Q: The target is an HPt domain-containing protein from Psychrobacter, possibly just one domain of it: MDDTTNNNMLGQTDEEIINHEQFEDMRDLLEEDFVDLIQVYFADSKQRVAALRIAHQKDDNANGFETAHALKGASANLGTTQLVRLSSQLQEYCRERRINEQAVLIEDIAIALHRAEQEINQRLGQ

The starting binder is a nanobody: QVQLQESGGGLVQPGGSLRLSCAASGSLSNFLLMGWYRQAPGKQRELVAAISRRGRTGYADSVKGRFTISRDNAKNTVYLQMNSLKPEDTAVYYCTALRLTTTREYWGQGTQVTVSS

A model of the two together, with the target as the first chain:
């Protein structure tokens, strides 16, 4: 597990952005409903990143914890494994009441979300 | 909120059959995906079978050809027909449901299946 990489936000690492098998299994099961899940996931996840920035600004570890937890769960279902790891790290820092130190991690999450969206759009032929 | 209640577990001999039921407290159309996980002692939970609200199914390799998942929308119930049961199928079986909004996943309390001679 790479818990300290300072370069994972650049897309230059070998870290898996999306678990291919899990993603394709979900796509196959949901058929045309898969597009709806993808749209909800990214709309909600973008709102969650905005909420994390606010929680950081206010030193609000409780809301940071809940928001990171929700992002982690949604990401696990879709197979966005980089986001699962990063949101899990943030959730733990919030439990330790250290959200005020995590501006870089929150921006890493925002970048990872953008990368996941680009990769998913390519897989959907957009 | 959402409640899932499993039933139909029990003790069965190898080669036998059981049918698990999962009754949901609301319409099955509220869920994109319903399914069954199982957890044997000392092991992690694993997906066994899933069915989408459109009827598409998927199975773990270890149960393919022996287990069949199905749904009855009128009864708000999902079934797992388990045939040719083996001792390695012994586990607690959990019903799960995935809701579209925020991808919230709901779990039942589990039902024990024991395959032993």
């Amino acid at each position: 597990m790479d818990d300290t990489t300072n370069n994972n936000m650049l897309g230059q690492t070998d870290e898996e952005i999306i678990n291919h098998e899990q993603f394709e299994d979900m796509r196959d099961l949901l058929e045309e409903d898969f597009v709806d899940l993808i749209q909800v996931y990214f709309a909600d996840s973008k709102q969650r990143v905005a909420a994390l920035r606010i929680a950081h600004q206010k030193d609000d570890n409780a809301n940071g914890f809940e928001t990171a937890h929700a992002l982690k769960g949604a990401s696990a279902n879709l197979g966005t494994t980089q986001l699962v790891r990063l949101s899990s790290q943030l959730q733990e820092y919030c439990r330790e009441r250290r959200i005020n130190e995590q501006a870089v991690l929150i921006e890493d999450i925002a970048i990872a979300l953008h990368r996941a969206e680009q990769e998913i759009n390519q897989r959907l032929g957009q | 909120q959402v409640q899932l209640q499993e039933s139909g577990g029990g003790l069965v001999q190898p080669g036998g059959s059981l049918r698990l039921s999962c009754a949901a407290s609301g319409s099955l159309s509220n869920f994109l995906l319903m399914g069954w996980y199982r957890q044997a002692p000392g092991k992690q939970r694993e997906l066994v079978a899933a069915i989408s609200r459109r009827g598409r199914t998927g199975y773990a390799d270890s149960v393919k050809g022996r287990f069949t998942i199905s749904r009855d929308n009128a009864k708000n119930t999902v079934y797992l027909q388990m045939n040719s049961l083996k001792p390695e199928d012994t586990a607690v079986y959990y019903c799960t449901a995935l809701r579209l909004t925020t991808t919230r996943e709901y779990w039942g309390q589990g039902t024990q299946v024991t395959v032993s001679s």

What is the site like?

A: It is mostly helical, with the target's hydrophobic M26, L29, L30, L37 and V40 beside its acidic D28, E31, E32, D33 and D36. Numbering is sequential along each chain, with no antibody scheme. Every structure and binding effect here is computed rather than measured.

Q: Binder L100 rests against target D36, L37 and V40. Is L to T at position 100 beneficial, detrimental or neutral?

A: Neutral, as predicted, so the start remains the incumbent, the best design so far. Threonine only grazes target V40, but new hydrogen bonds from binder T103 to target D44 and R48 may compensate.

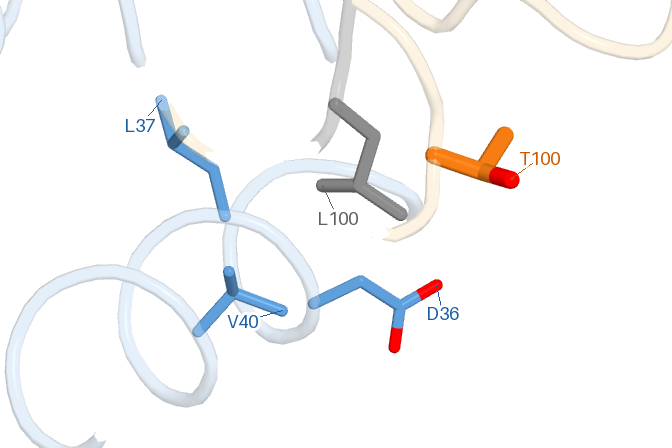
L to T at position 100, with the old side chain gray, the new one orange, and target D36, L37 and V40 blue. Here and below, any dashes link polar atoms that lie close in one sampled model; the discussion ignores those that don't recur across predictions.

Q: Binder T57 grazes target L29. Does T to L at position 57 undermine the incumbent?

A: No, it is predicted to keep pace, though it is not adopted. Leucine remains just as peripheral.

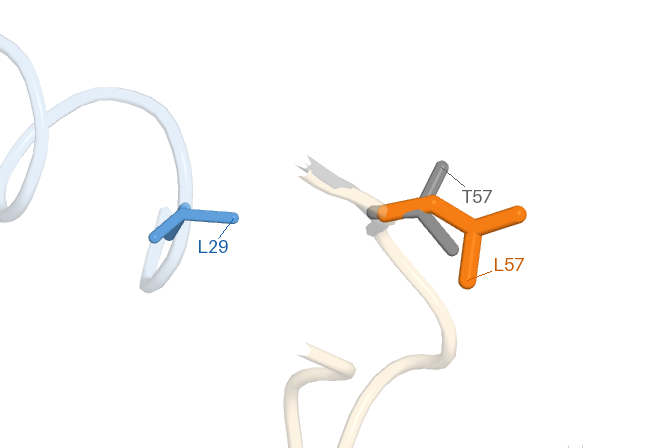
T to L at position 57, with target L29.

Q: Back at the leucine against target D36, L37 and V40, is L to K at position 100 better, worse or equivalent?

A: Equivalent in the predictions, so leucine stays. Lysine only brushes target V40, again suggesting that this packing is dispensable.

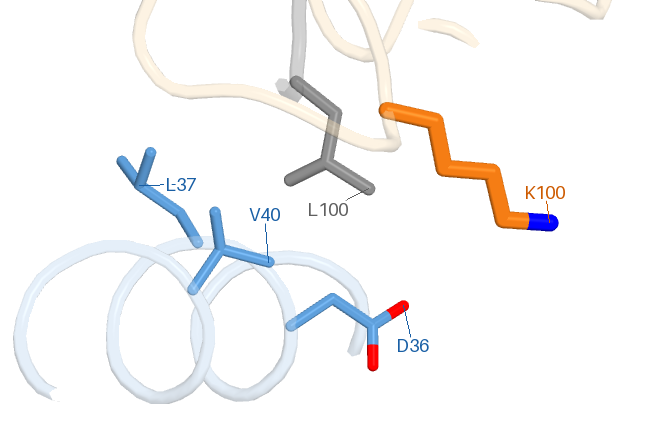
L to K at position 100, with target D36, L37 and V40.

Q: One design combines L to F at position 33, R to Y at 54, R to K at 56 and T to R at 57. The leucine contacts target M26, L29 and L30, both arginines pair with target acids, and the threonine grazes L29. Is binding impaired?

A: Yes, predicted binding is severely impaired. Tyrosine trades salt bridges to target E32 and D33 for a hydrogen bond to D33. That may contribute, but no edit is isolated.

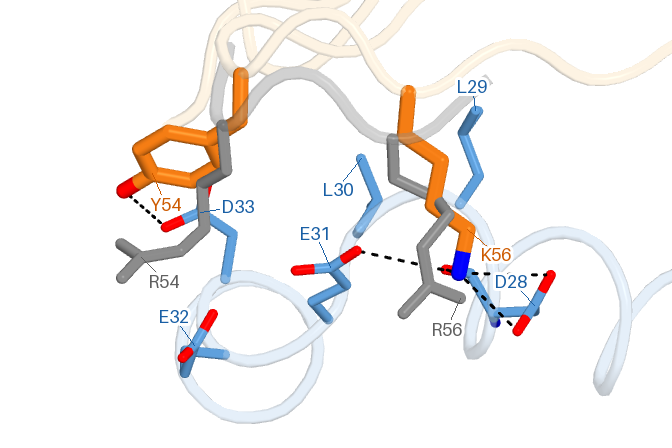
R to K at position 56 and R to Y at 54, with target D28 through D33.

Q: Binder S52 hydrogen-bonds to the backbone of target L29. Does S to D at position 52 favour binding or disfavour it?

A: It strongly disfavours predicted binding, and no reliable pose emerges. Aspartate probably cannot donate that hydrogen bond, and it brings negative charge to an acidic surface.

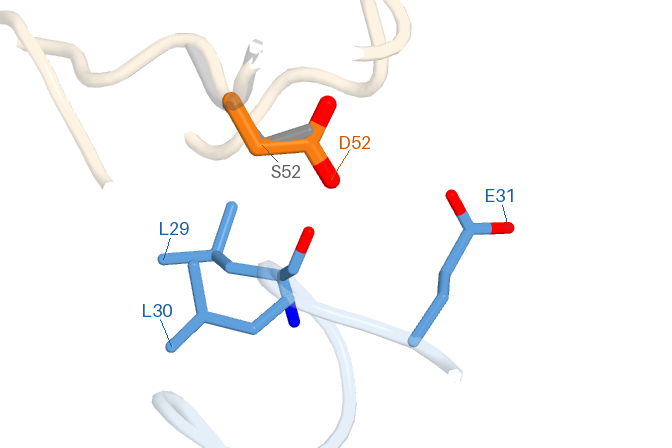
S to D at position 52, overlaid on the earlier pose, with target L29, L30 and E31.

Q: Take S to D at position 52, R to P at 54, T to S at 102 and T to D at 103. The serine bonds to target L29, the arginine pairs with E32 and D33, and the threonines skim target residues including D44 and N77. Would the grip strengthen?

A: No, the modelled grip is far weaker, and the pose is uncertain. The aspartate at position 52 could suffice to explain it, given its effect alone.

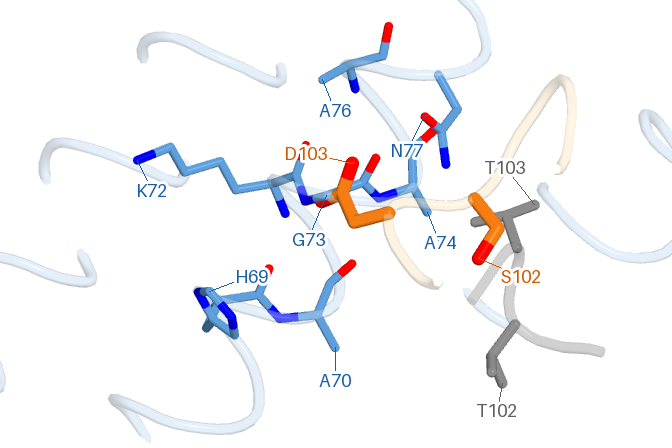
T to D at position 103 and T to S at 102, overlaid on the earlier pose, with target residues including A74 and N77.

Q: How would you label R to Y at position 54, R to V at 56, L to M at 100 and T to F at 103? The arginines pair with target acids, the leucine lies against target D36, L37 and V40, and the threonine skims L37, A74 and N77.

A: Highly detrimental, by prediction. There is no dependable pose to inspect, though removing two positive charges plausibly hurts.

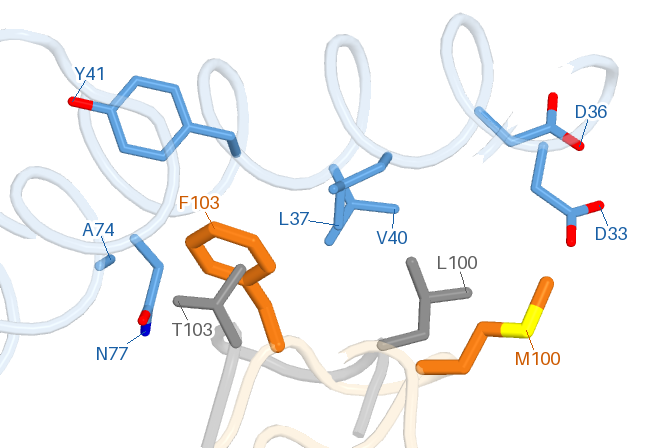
T to F at position 103 and L to M at 100, with target residues including L37, V40 and Y41.

Q: Binder F31 has no steady target contact. Does F to I at position 31 undermine the incumbent?

A: No, it builds on it in the predictions, and this design becomes the incumbent. Isoleucine has no steady contact either, so its contacts don't explain the gain.

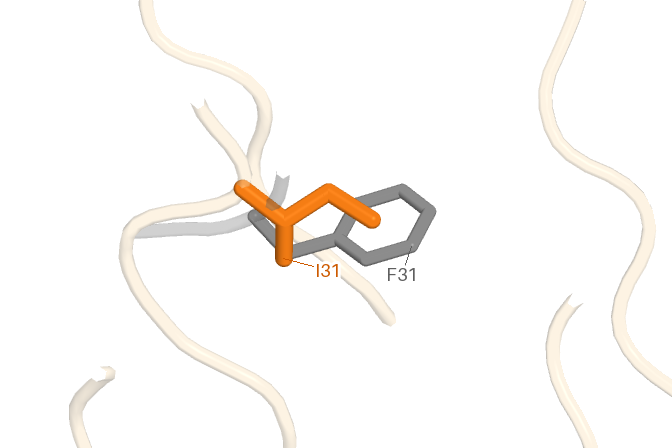
F to I at position 31, with no target residue near enough to draw.

Q: Binder R56 now hydrogen-bonds to target D28's backbone and leans on L29 and E31. How does R to K at position 56 compare?

A: Equivalent, as computed, so arginine stays. Lysine keeps those contacts and adds a salt bridge to target D28, suggesting that either positive side chain serves.

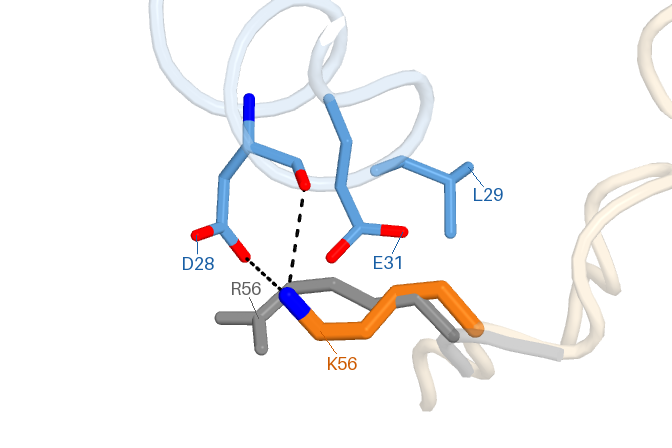
R to K at position 56, with target D28, L29 and E31.

Q: Consider L to R at position 32, L to Y at 33, L to I at 100 and T to P at 102. The leucines cover the target's hydrophobic patch, and the threonine brushes target D44 and R48. Is binding impaired?

A: Yes, greatly, the predictions say, with no trustworthy pose. Charge on the hydrophobic patch may be responsible, but so may tyrosine's bulk or proline's rigidity.

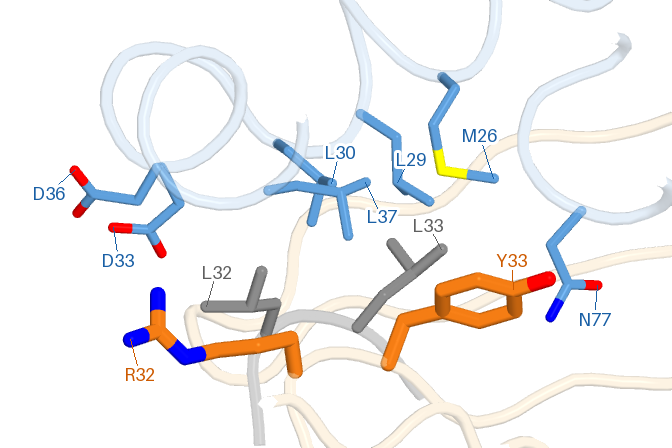
L to Y at position 33 and L to R at 32, with target residues including M26, L30 and L37.

Q: Binder T101 lightly touches target V40 and D44. Does T to I at position 101 favour binding?

A: It disfavours predicted binding. Isoleucine makes the same faint contacts, leaving the loss unexplained.

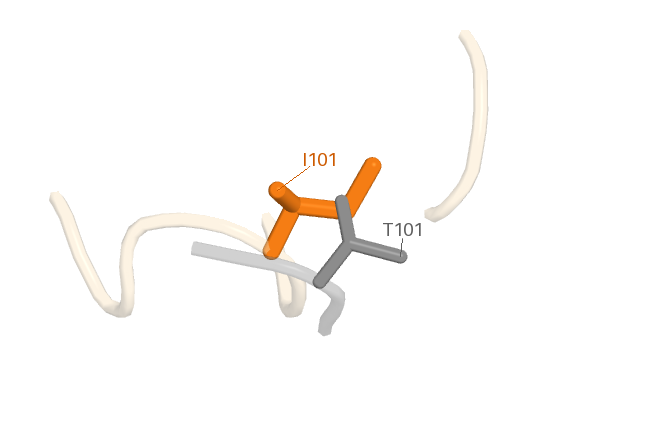
T to I at position 101, with no target residue near enough to draw.

Q: Would A to L at position 50, S to G at 52, R to E at 53 and T to K at 57 strengthen the grip? The alanine and threonine graze target L29, the serine bonds to its backbone, and the arginine pairs with target D33.

A: No, the expected grip weakens sharply. Leucine settles against target L29, but glycine loses the hydrogen bond and glutamate sits near target D33. Repulsion is a likely contributor, though not isolated.

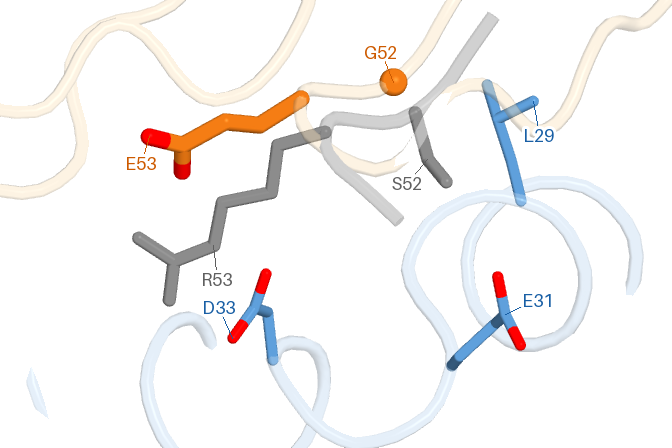
S to G at position 52 and R to E at 53, with target L29, E31 and D33.

Q: Binder L33 sits against target M26, L29 and L30. Which label fits L to A at position 33?

A: Neutral, by prediction, and leucine stays. Alanine only skims target L29 and L30, while binder S52 gains packing against L29, perhaps compensating.

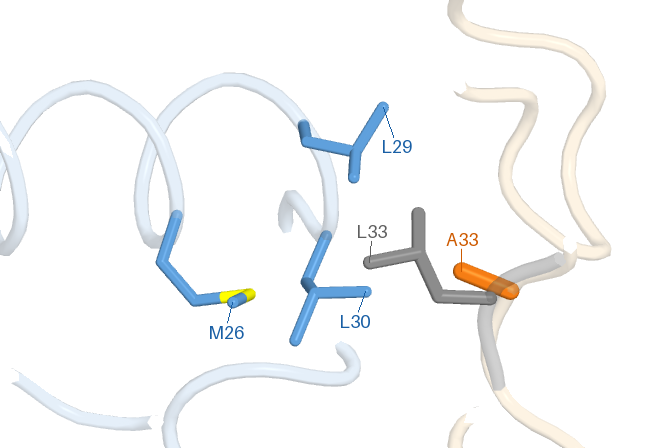
L to A at position 33, with target M26, L29 and L30.

Q: Binder L32 contacts target L30, D33 and L37, and binder R56 meets target D28, L29 and E31. Binder T103 now lies against target L37, V40 and Y41, and binder E105 against target N77. Do L to I at position 32, R to K at 56, T to V at 103 and E to L at 105 undermine that?

A: No, they are predicted to build on it, and all four enter the incumbent. Those contacts persist, lysine adds a salt bridge to target D28, and valine also reaches target A74. Replacing a hydroxyl with a methyl may suit that hydrophobic patch, and shedding a negative charge may help, but no single edit can take the credit.

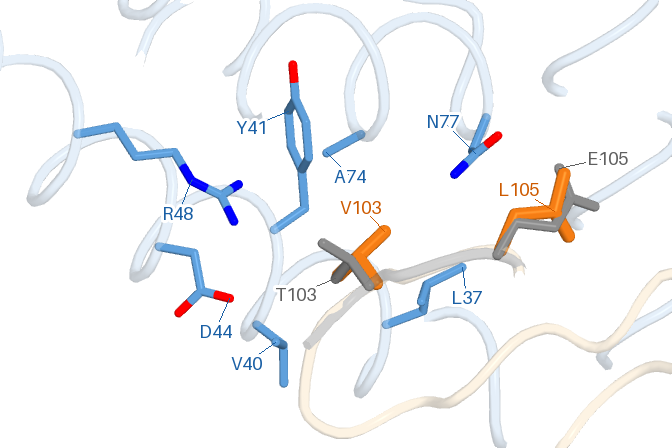
T to V at position 103 and E to L at 105, with target residues including L37, Y41, A74 and N77.

Q: In this incumbent, binder S52 only brushes target L29. Is S to I at position 52 better, worse or equivalent?

A: A far worse binder, as modelled. Isoleucine presses against target L29 and L30, while binder R54 loses its salt bridge to target D33. The bulk probably displaces the loop.

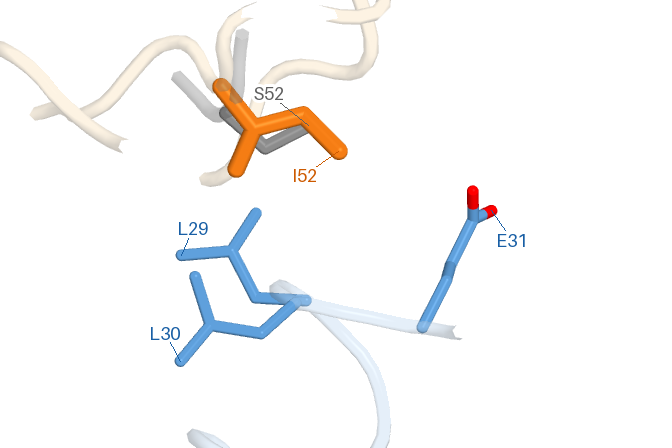
S to I at position 52, with target L29, L30 and E31.

Q: Binder R99 makes no lasting target contact. Is binding impaired by R to D at position 99?

A: Not at all; predicted binding is enhanced, and the edit joins the incumbent. Aspartate also makes no lasting contact, so the cause is unclear.

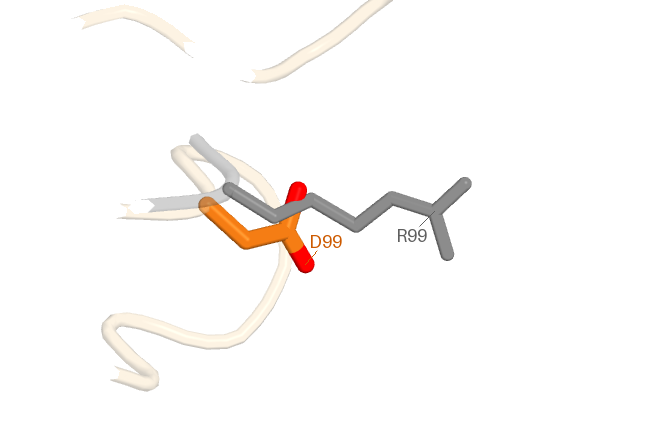
R to D at position 99, with no target residue near enough to draw.

Q: Binder I32 nestles against target L30, D33 and L37. Does I to H at position 32 favour binding?

A: It heavily disfavours computed binding. Histidine hydrogen-bonds to target D33 but loses the packing, and binder R53 loses its salt bridge. This spot seems to need a nonpolar side chain.

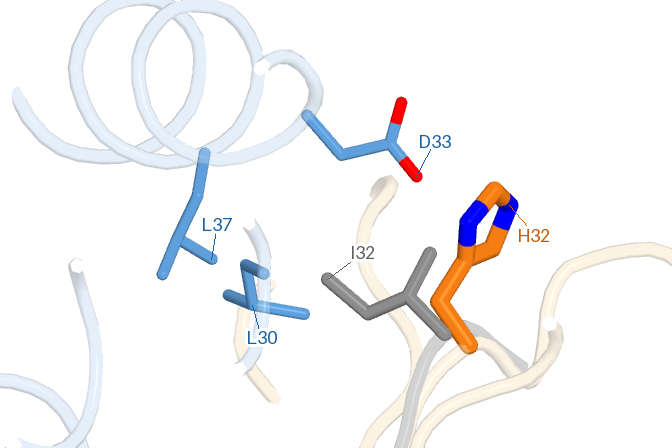
I to H at position 32, with target L30, D33 and L37.

Q: Binder L105 now just grazes target N77. Would L to F at position 105 strengthen the grip?

A: No, it weakens the predicted grip. Phenylalanine fits against target N77, but binder L33 loses contact with target M26, perhaps because the ring shifts the binder.

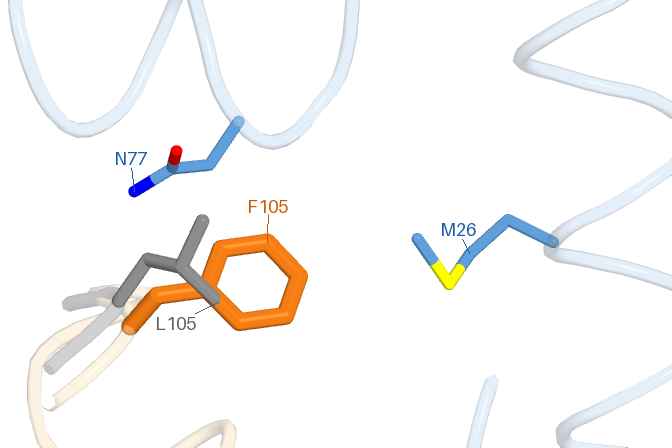
L to F at position 105, with target M26 and N77.

Q: Which design is best overall?

A: The one carrying I31, I32, K56, D99, V103 and L105, predicted to bind far better than the start, with a confidently modelled interface: QVQLQESGGGLVQPGGSLRLSCAASGSLSNIILMGWYRQAPGKQRELVAAISRRGKTGYADSVKGRFTISRDNAKNTVYLQMNSLKPEDTAVYYCTALDLTTVRLYWGQGTQVTVSS

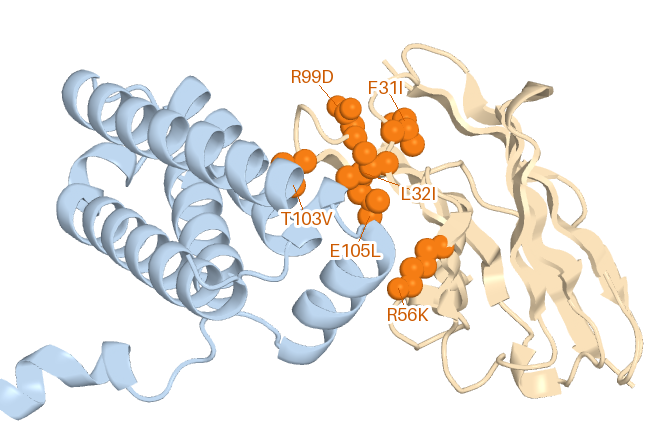
The final complex, with the target pale blue, the binder pale orange and the changed side chains as orange spheres.

Q: What does this target want from a binder?

A: The predictions favour aliphatic packing beside positive charge. That means leucine or isoleucine at binder position 32 against target L30 and L37, and a small serine at 52 by target L29's backbone. Binder R53, R54 and either lysine or arginine at 56 face the target's acids from D28 to D33. Binder V103 fits target L37, V40, Y41 and A74, though it is supported only as part of a group. Binder L33 and L100 add packing but tolerate some substitution, while I31 and D99 help without steady contact.

The predictions disfavour histidine at binder position 32, aspartate or isoleucine at 52, isoleucine at 101 and phenylalanine at 105. Combined edits also suggest avoiding the loss of positive charge at 53 and 54.